Mutating a nanobody against a DinB family protein

The target is a DinB family protein from Spartinivicinus: MKATIQGSLAVLNQAFSLIQQLSIDDYQTPIAPLNSSIGQHIRHVLDHYAHLQHWEPGSVLDYDQRKRGTEIESNPAAALTQIVCLQEWLNRLLDLENQSMTLRSLVVDNPSPISCATSFQRELLFSASHAVHHYALISVILKLKKIPVDEAFGVAPATLEYQQQPLRKL

The starting nanobody, numbered sequentially along its chain: QVQLQESGGGLVQPGGSLRLSCAASGSPLSLYAAGWYRQAPGKQREPVAISTRRDITSYAEPVKGRFTISRDNAQNKVYLQMNSLKPEDTAVYYCWLQRVNPLTNSWGQGTQVTVSS

Predicted starting complex, target first:
């Protein structure tokens, strides 16, 4: 699982780099047409990882459970604190073997949740992909606010690998 | 690489105050998010206070209203003013700095704070 954990650490570093230099207004204020803030997207990313952090063997993983408190949406320093806590947690897991898990989830057009088998490593991969999705939306917000955006921010790992291959055939 | 040295810890009675100082060397402090963490015996290291590069701050709930993080970029120092100290504040306090370009995550060696009558 080391490479998968390192991938999530890199994803969290992208958020850290962005947030530490934002004004509180740029972080928390929604902008049309998305009508969402950078802080709202960051909270979604961090809450998703926090579900894995608090998961216990034998319990059911359910990302649809909402966490109370919204300071992360409004305060970039609170978001940085949570990012560092998640990074420290992930670093303690570098030698962890993969574990079987049960996921409970809502599905489109079905009011009843379903349960399916998964694993801790599979959910870390999903959490990183989920974060990249929110980062792509944050990059749109940054462009609308005229804040400079790193070219790699919000770009999927496979897309970055393809773009960097010097012998890539078209 | 940035190097960190904490000072200002010691023994203090409940209700007392201490000011922790963290001297950074080898890199400008202005490039970093800065924070203070603490570790009590038998517990995991926990955040106490953090400051973004733009001086936006956040505090752990147990210390809110009692502790203040500040930075002096001209002197390359980070401070933690600790007021109304309680026995549960007893811990080793660590200065912490992080930047991304290049990625650097640095910890001091820690300074002991003991609150006891």
């Amino acid at each position: 699982m080391k490479a998968t954990i390192q991938g999530s650490l890199a994803v969290l570093n992208q958020a850290f780099s962005l947030i530490q230099q934002l004004s509180i207004d740029d972080y928390q204020t929604p902008i049309a047409p998305l009508n969402s803030s950078i802080g709202q997207h960051i909270r979604h990313v961090l809450d998703h990882y926090a579900h894995l952090q608090h998961w216990e063997p034998g319990s059911v993983l359910d990302y649809d459970q909402r966490k109370r408190g919204t300071e992360i949406e409004s305060n970039p320093a609170a978001a940085l604190t949570q990012i560092v806590c998640l990074q420290e947690w992930l670093n303690r897991l570098l030698d962890l073997e993969n574990q079987s898990m049960t996921l409970r989830s809502l599905v489109v057009d079905n009011p009843s949740p379903i349960s399916c088998a998964t694993s801790f490593q599979r959910e870390l991969l999903f959490s990183a992909s989920h974060a990249v999705h929110h980062y792509a939306l944050i990059s749109v917000i940054l462009k609308l606010k005229k804040i400079p955006v790193d070219e790699a921010f919000g770009v999927a790992p496979a897309t970055l690998e393809y773009q960097q291959q010097p012998l890539r055939k078209l | 690489q940035v190097q960190l040295q904490e000072s200002g810890g010691g023994l203090v009675q409940p209700g007392g105050s201490l000011r922790l100082s963290c001297a950074a060397s080898g890199s400008p402090l202005s490039l970093y998010a800065a924070g203070w963490y603490r570790q009590a015996p038998g517990k995991q290291r926990e955040p106490v206070a953090i400051s973004t590069r733009r001086d936006i701050t956040s505090y752990a709930e147990p210390v809110k209203g009692r502790f203040t993080i500040s930075r002096d970029n001209a002197q390359n120092k980070v401070y933690l003013q600790m007021n109304s100290l309680k026995p549960e504040d007893t811990a080793v306090y660590y200065c912490w700095l992080q930047r991304v370009n290049p990625l650097t995550n640095s910890w001091g060696q820690g300074t002991q704070v003991t609150v006891s009558s």

Every structure and binding effect described here is computed, and none has been measured.

Round 1 tries I56F in the nanobody's CDR2 loop, where Ile56 rests against the target's Ser23, Ile24 and Pro76. What does this do to affinity?

Result: It sharply reduces predicted affinity, so the starting design remains the parent. No reliable bound structure emerges, perhaps because the ring is too bulky for this spot.

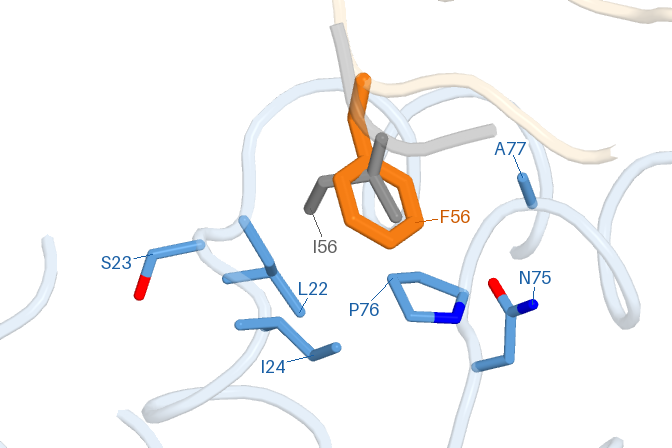
I56F near target Ser23, Ile24 and Pro76, with the old side chain gray, the new one orange and target residues blue. These views use one predicted model apiece and draw its polar contacts as dashes; the description keeps to bonds found in a majority of the models.

Round 2 moves to CDR1, where Tyr32 only grazes the target's Gln20. If we introduce Y32L, which way does binding go?

Result: Predicted binding drops steeply, and the nanobody cannot be placed with confidence. So faint a contact does not explain the loss, though tyrosine may help shape the loop.

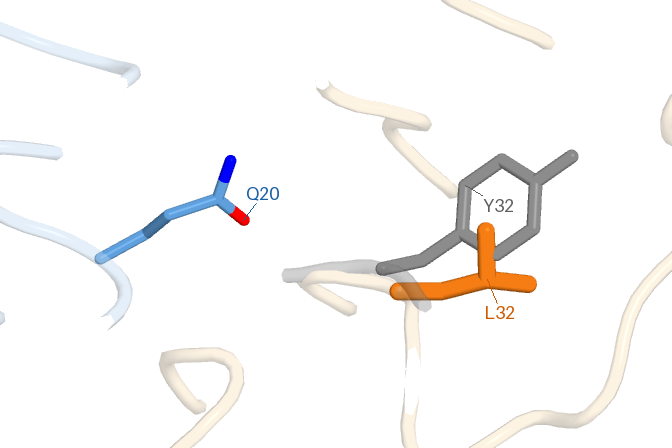
Y32L laid onto the parent's pose, beside target Gln20.

Round 3 puts methionine in place of the binder's Ile56, which touches target Ser23, Ile24 and Pro76. What does I56M do to binding?

Result: It greatly weakens predicted binding and leaves the complex uncertain. Methionine is also hydrophobic, but its flexible, unbranched chain may be a poor substitute for isoleucine's shape.

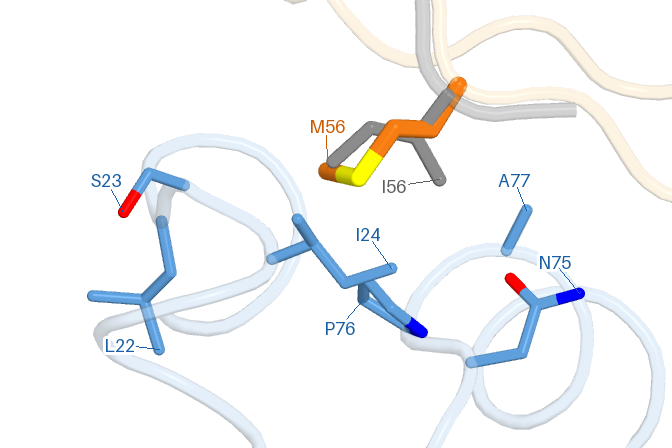
I56M beside target Ser23, Ile24 and Pro76.

Round 4 changes Leu103 in CDR3, which lies against the target's Asn13. What is the verdict on L103I: tighter, looser or the same?

Result: Looser, by prediction, with no dependable pose to inspect. Moving the branch closer to the backbone might disturb the loop.

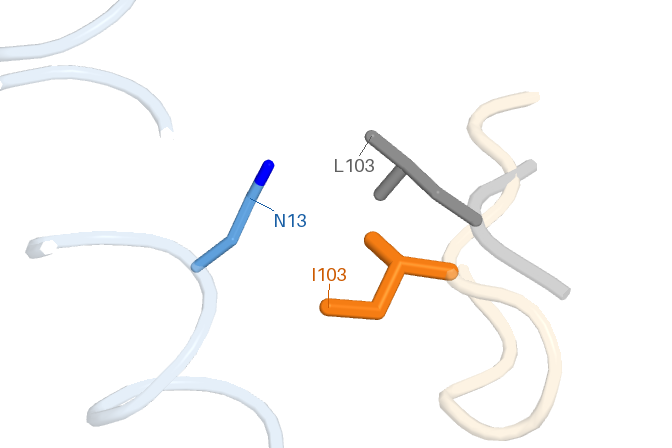
L103I beside target Asn13.

Round 5 turns to Ile50 in CDR2, which meets Ala77, Leu80 and Thr81 on a target helix. Does I50M make a better or a worse binder?

Result: A far better predicted binder, and the new parent. Met50 touches Ala77 and Leu80 and gains no new partner. Its flexible chain may simply settle more comfortably on this hydrophobic patch.

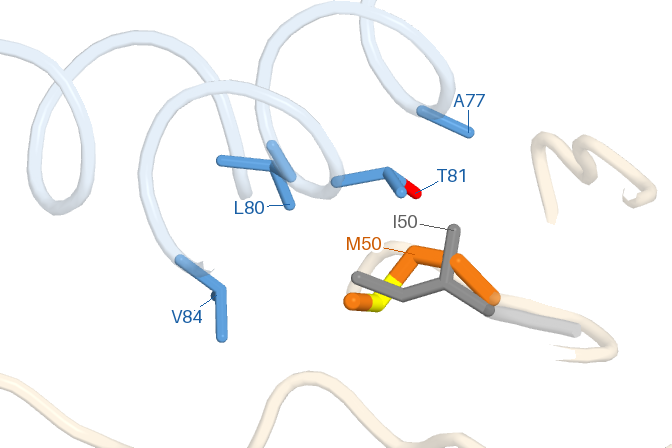
I50M with target Ala77, Leu80, Thr81 and Val84.

Round 6 removes the side chain of the binder's Thr57, whose backbone hydrogen bonds to target Asn75. What does T57G do to affinity?

Result: It leaves predicted affinity about where it was, and the parent keeps threonine. Glycine makes the same backbone bond, which probably explains the tolerance. Elsewhere, binder Thr52 picks up target Pro76, while binder Val100 loses target Phe16.

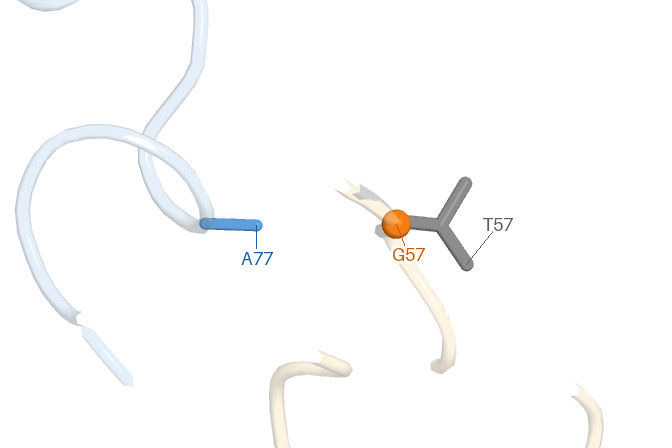
T57G near target Ala77.

Round 7 places a small polar residue where the binder's Ile56 meets target Ser23, Ile24 and Pro76. If we introduce I56T, does binding rise, fall or hold?

Result: It falls a long way in the prediction. Thr56 still reaches Ile24 and Pro76 but loses Ser23, and binder Val100 comes off target Asn13. Threonine branches like isoleucine, but probably offers too little nonpolar surface.

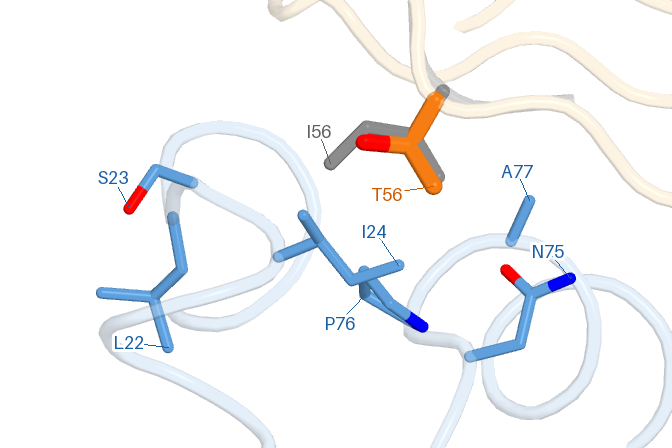
I56T beside target Ser23, Ile24 and Pro76.

Round 8 adds a methyl group to the binder's Ser58, which sits against target Ala77 and Ala78. What does S58T do to binding?

Result: Nothing notable. Modelled binding holds steady, and serine stays. Thr58 keeps both alanine contacts and adds a hydrogen bond to target Glu71, while binder Leu103 loses target Asn13. The new bond may do little more than replace one to water.

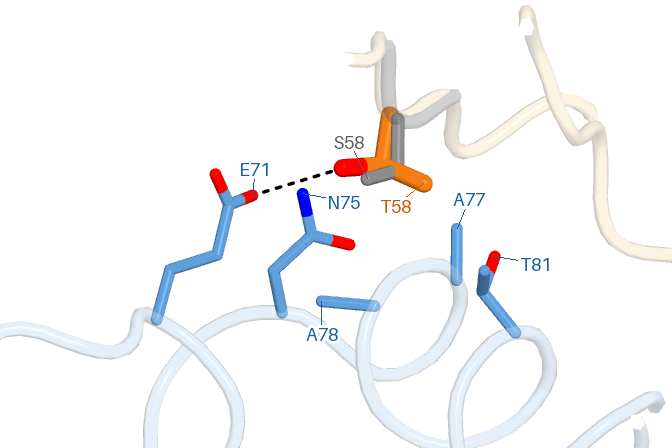
S58T with target Glu71, Ala77 and Ala78.

Round 9 concerns Arg54 in CDR2, which hydrogen bonds to the backbone of target Gln21 and lies along Gln21, Leu22 and Ser23. Is binding with R54V tighter, looser or the same?

Result: Tighter, as computed, and R54V joins I50M in the parent. Val54 touches only Gln21, so the contacts alone do not explain the gain. A compact side chain may steady the loop, or cost less to immobilize than a long, charged one.

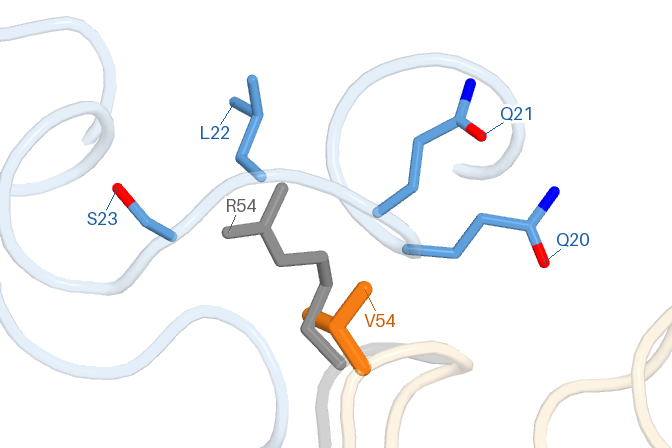
R54V beside target Gln21, Leu22 and Ser23.

Round 10 revisits the binder's Met50, which in this parent touches target Ala77, Leu80 and Thr81. Would M50F give a better or a worse binder?

Result: A much worse one by prediction, without a trustworthy bound arrangement. A rigid ring probably cannot adapt to the helix surface as methionine can.

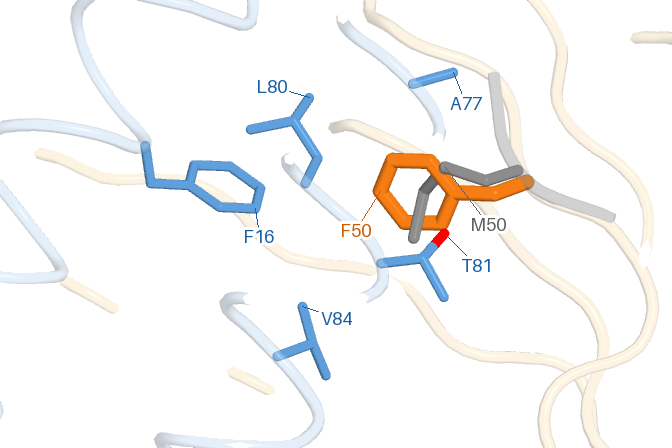
M50F with target Phe16, Ala77, Leu80 and Thr81.

Round 11 swaps the binder's Val54, in contact with target Gln21, for glutamine. What does V54Q do to affinity?

Result: It reduces predicted affinity. Gln54 keeps the contact and restores the hydrogen bond to the Gln21 backbone, while binder Val100 loses target Asn13. Arginine and glutamine both make that bond and both trail valine, which suggests that compactness is worth more here.

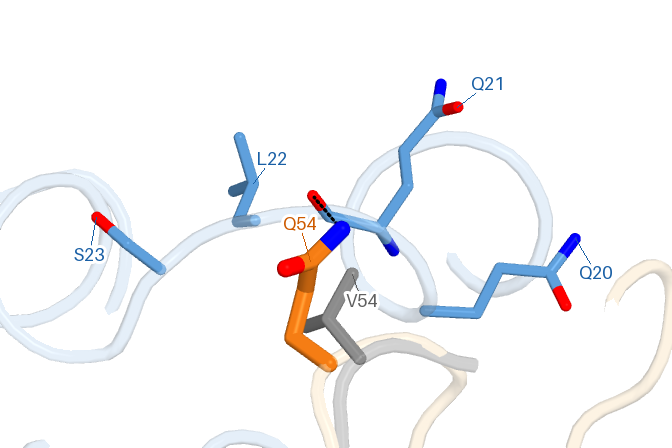
V54Q near target Gln20 and Gln21.

Round 12 trims the binder's Ser58, next to target Ala77 and Ala78, to glycine. If we introduce S58G, which way does binding go?

Result: Computed binding drops. Gly58 only brushes target Asn75 and Ala77. Binder Thr52 gains target Pro76, but binder Gln98 loses a hydrogen bond to target Gln87, and binder Val100 parts from target Asn13. Since serine and threonine both serve, a small side chain here probably helps seat the nanobody.

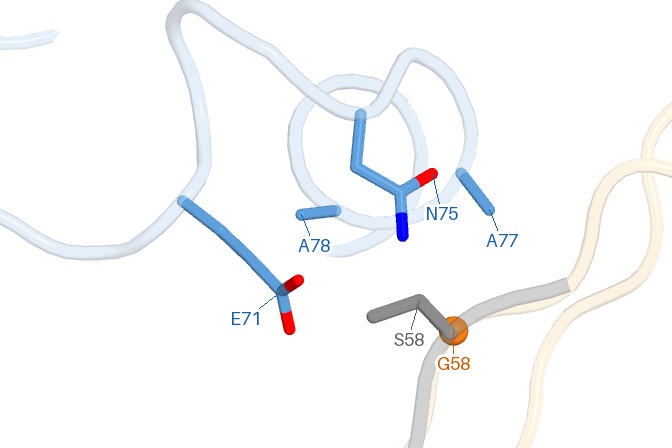
S58G with target Asn75, Ala77 and Ala78.

Round 13 replaces the binder's Ile56 with its isomer, leucine, at the contact with target Ser23, Ile24 and Pro76. What does I56L do to binding?

Result: It weakens predicted binding severely. Leu56 holds Ile24 and Pro76 but misses Ser23. Binder Pro47 gains target Cys85, while in CDR3 Gln98 loses its bond to target Gln87 and Val100 leaves target Asn13 and Phe16. With phenylalanine, methionine and threonine also faring badly, the site appears to depend on isoleucine's particular shape.

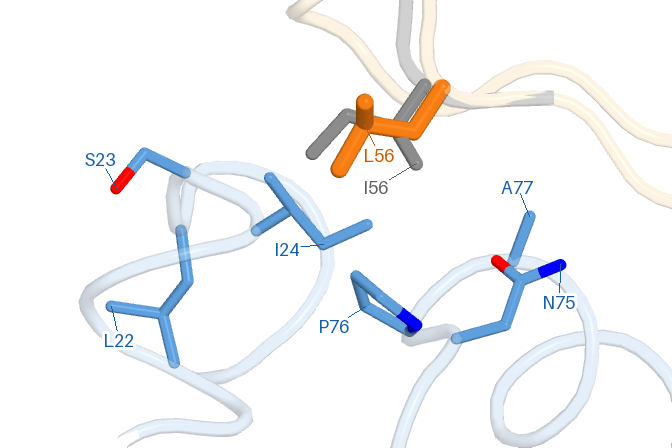
I56L beside target Ser23, Ile24 and Pro76.

Round 14 returns the binder's Met50, lying on target Ala77, Leu80 and Thr81, to isoleucine, now with Val54 present. What is the verdict on M50I: tighter, looser or the same?

Result: Much looser in the prediction. Ile50 touches the same residues, so the difference presumably lies in how well it fits. Methionine's unbranched chain may avoid crowding that isoleucine and phenylalanine cannot.

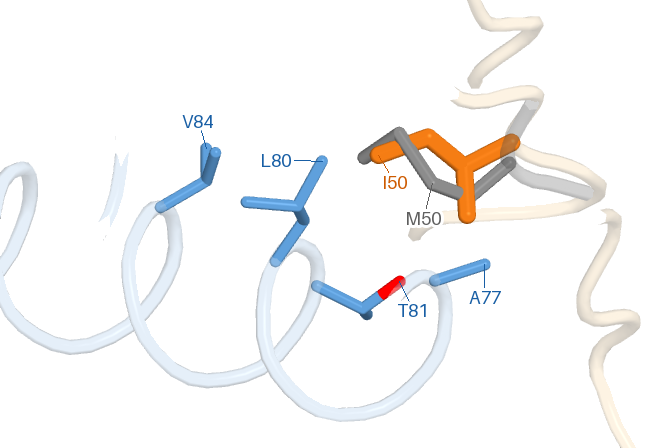
M50I with target Ala77, Leu80 and Thr81.

Round 15 alters Arg53 in CDR2. It leans on target Gln20, shares a backbone-to-backbone hydrogen bond with it, and also bonds to target Gln21. Does R53Q make a better or a worse binder?

Result: A far worse predicted binder, with no convincing placement on the target. Glutamine could in principle make the same backbone bond, so arginine's reach or charge probably matters.

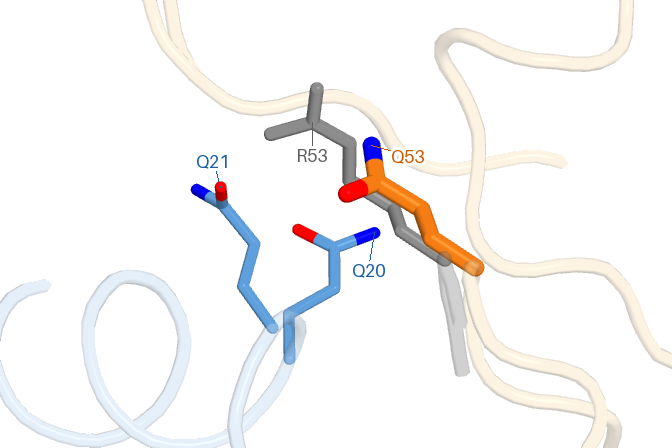
R53Q beside target Gln20 and Gln21.

Round 16 takes up Gln98 in CDR3, which rests on target Phe16 and hydrogen bonds to target Gln87. What does Q98R do to affinity?

Result: It raises predicted affinity, and the mutation enters the parent. Arg98 keeps both interactions and adds a hydrogen bond to target Asn13. Its length and multiple hydrogen bond donors likely let it bridge the two helices while lying against the Phe16 ring.

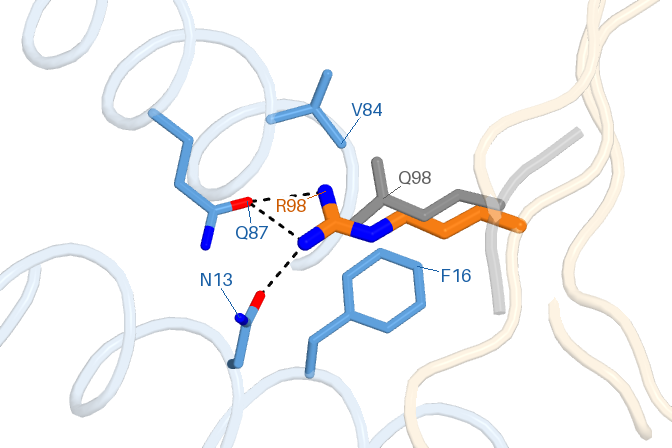
Q98R with target Asn13, Phe16 and Gln87.

Round 17 puts threonine in place of that same Arg98, with its links to target Asn13, Phe16 and Gln87. If we introduce R98T, does binding rise, fall or hold?

Result: Modelled binding falls sharply. Thr98 still touches Phe16 but makes neither hydrogen bond, although binder Leu103 regains contact with Asn13. Threonine seems too short to reach the polar partners.

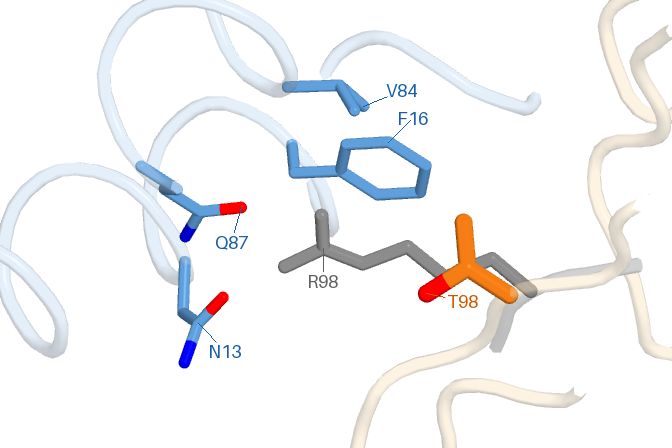
R98T with target Asn13, Phe16 and Gln87.

Round 18 enlarges the binder's Leu103, which in this parent only skims target Asn13. What does L103W do to binding?

Result: Nothing notable. Predicted binding stays comparable, and leucine is kept. Trp103 lies against target Asn13 and Phe16, but binder Arg98 loses its hydrogen bond to Asn13, so gain and loss may cancel.

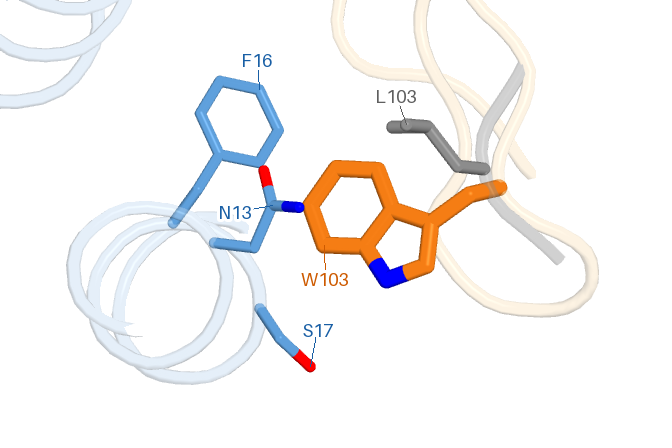
L103W near target Asn13, Phe16 and Ser17.

The best design overall carries I50M, R54V and Q98R. Its interface is modelled with confidence, and it is predicted to bind far better than the starting nanobody.

Its sequence: QVQLQESGGGLVQPGGSLRLSCAASGSPLSLYAAGWYRQAPGKQREPVAMSTRVDITSYAEPVKGRFTISRDNAQNKVYLQMNSLKPEDTAVYYCWLRRVNPLTNSWGQGTQVTVSS

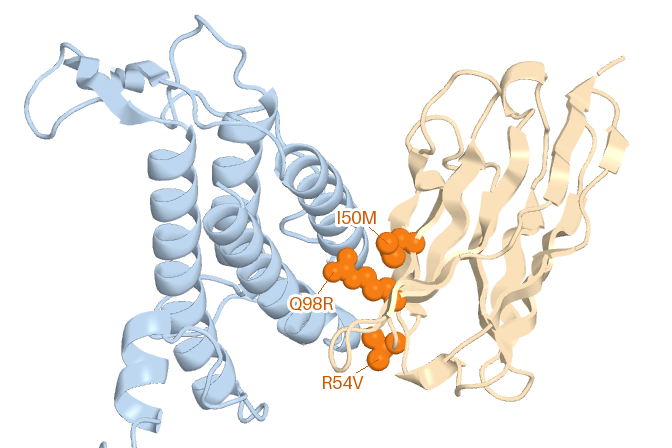
The final complex, with the target pale blue, the binder pale orange and the side chains that differ from the start as orange spheres.

The predictions favor a binder whose CDR2 closely fits this mostly helical surface. They prefer flexible, hydrophobic methionine at position 50 against target Ala77 and Leu80, and isoleucine at 56 against target Ser23, Ile24 and Pro76. Beside target Gln20 and Gln21, they favor arginine at 53 and compact valine at 54. Position 57 bonds through its backbone and tolerates glycine, while 58 does better with serine or threonine.

In CDR3, the predictions favor a long hydrogen bond donor, arginine, at 98 to span target Asn13 and Gln87. The binder's Ala33, Trp96 and Val100 join it around target Phe16, and its Lys64 forms a salt bridge with target Glu71, though no round tests those four positions.

The changes to avoid, on these predictions, are replacing Ile56, Arg53 or Tyr32, and putting phenylalanine or isoleucine at 50, a long polar residue at 54, glycine at 58, threonine at 98 or isoleucine at 103. An extra hydrogen bond or a larger side chain is not enough by itself to improve predicted binding, so judge each by its fit and by what happens to the neighboring contacts.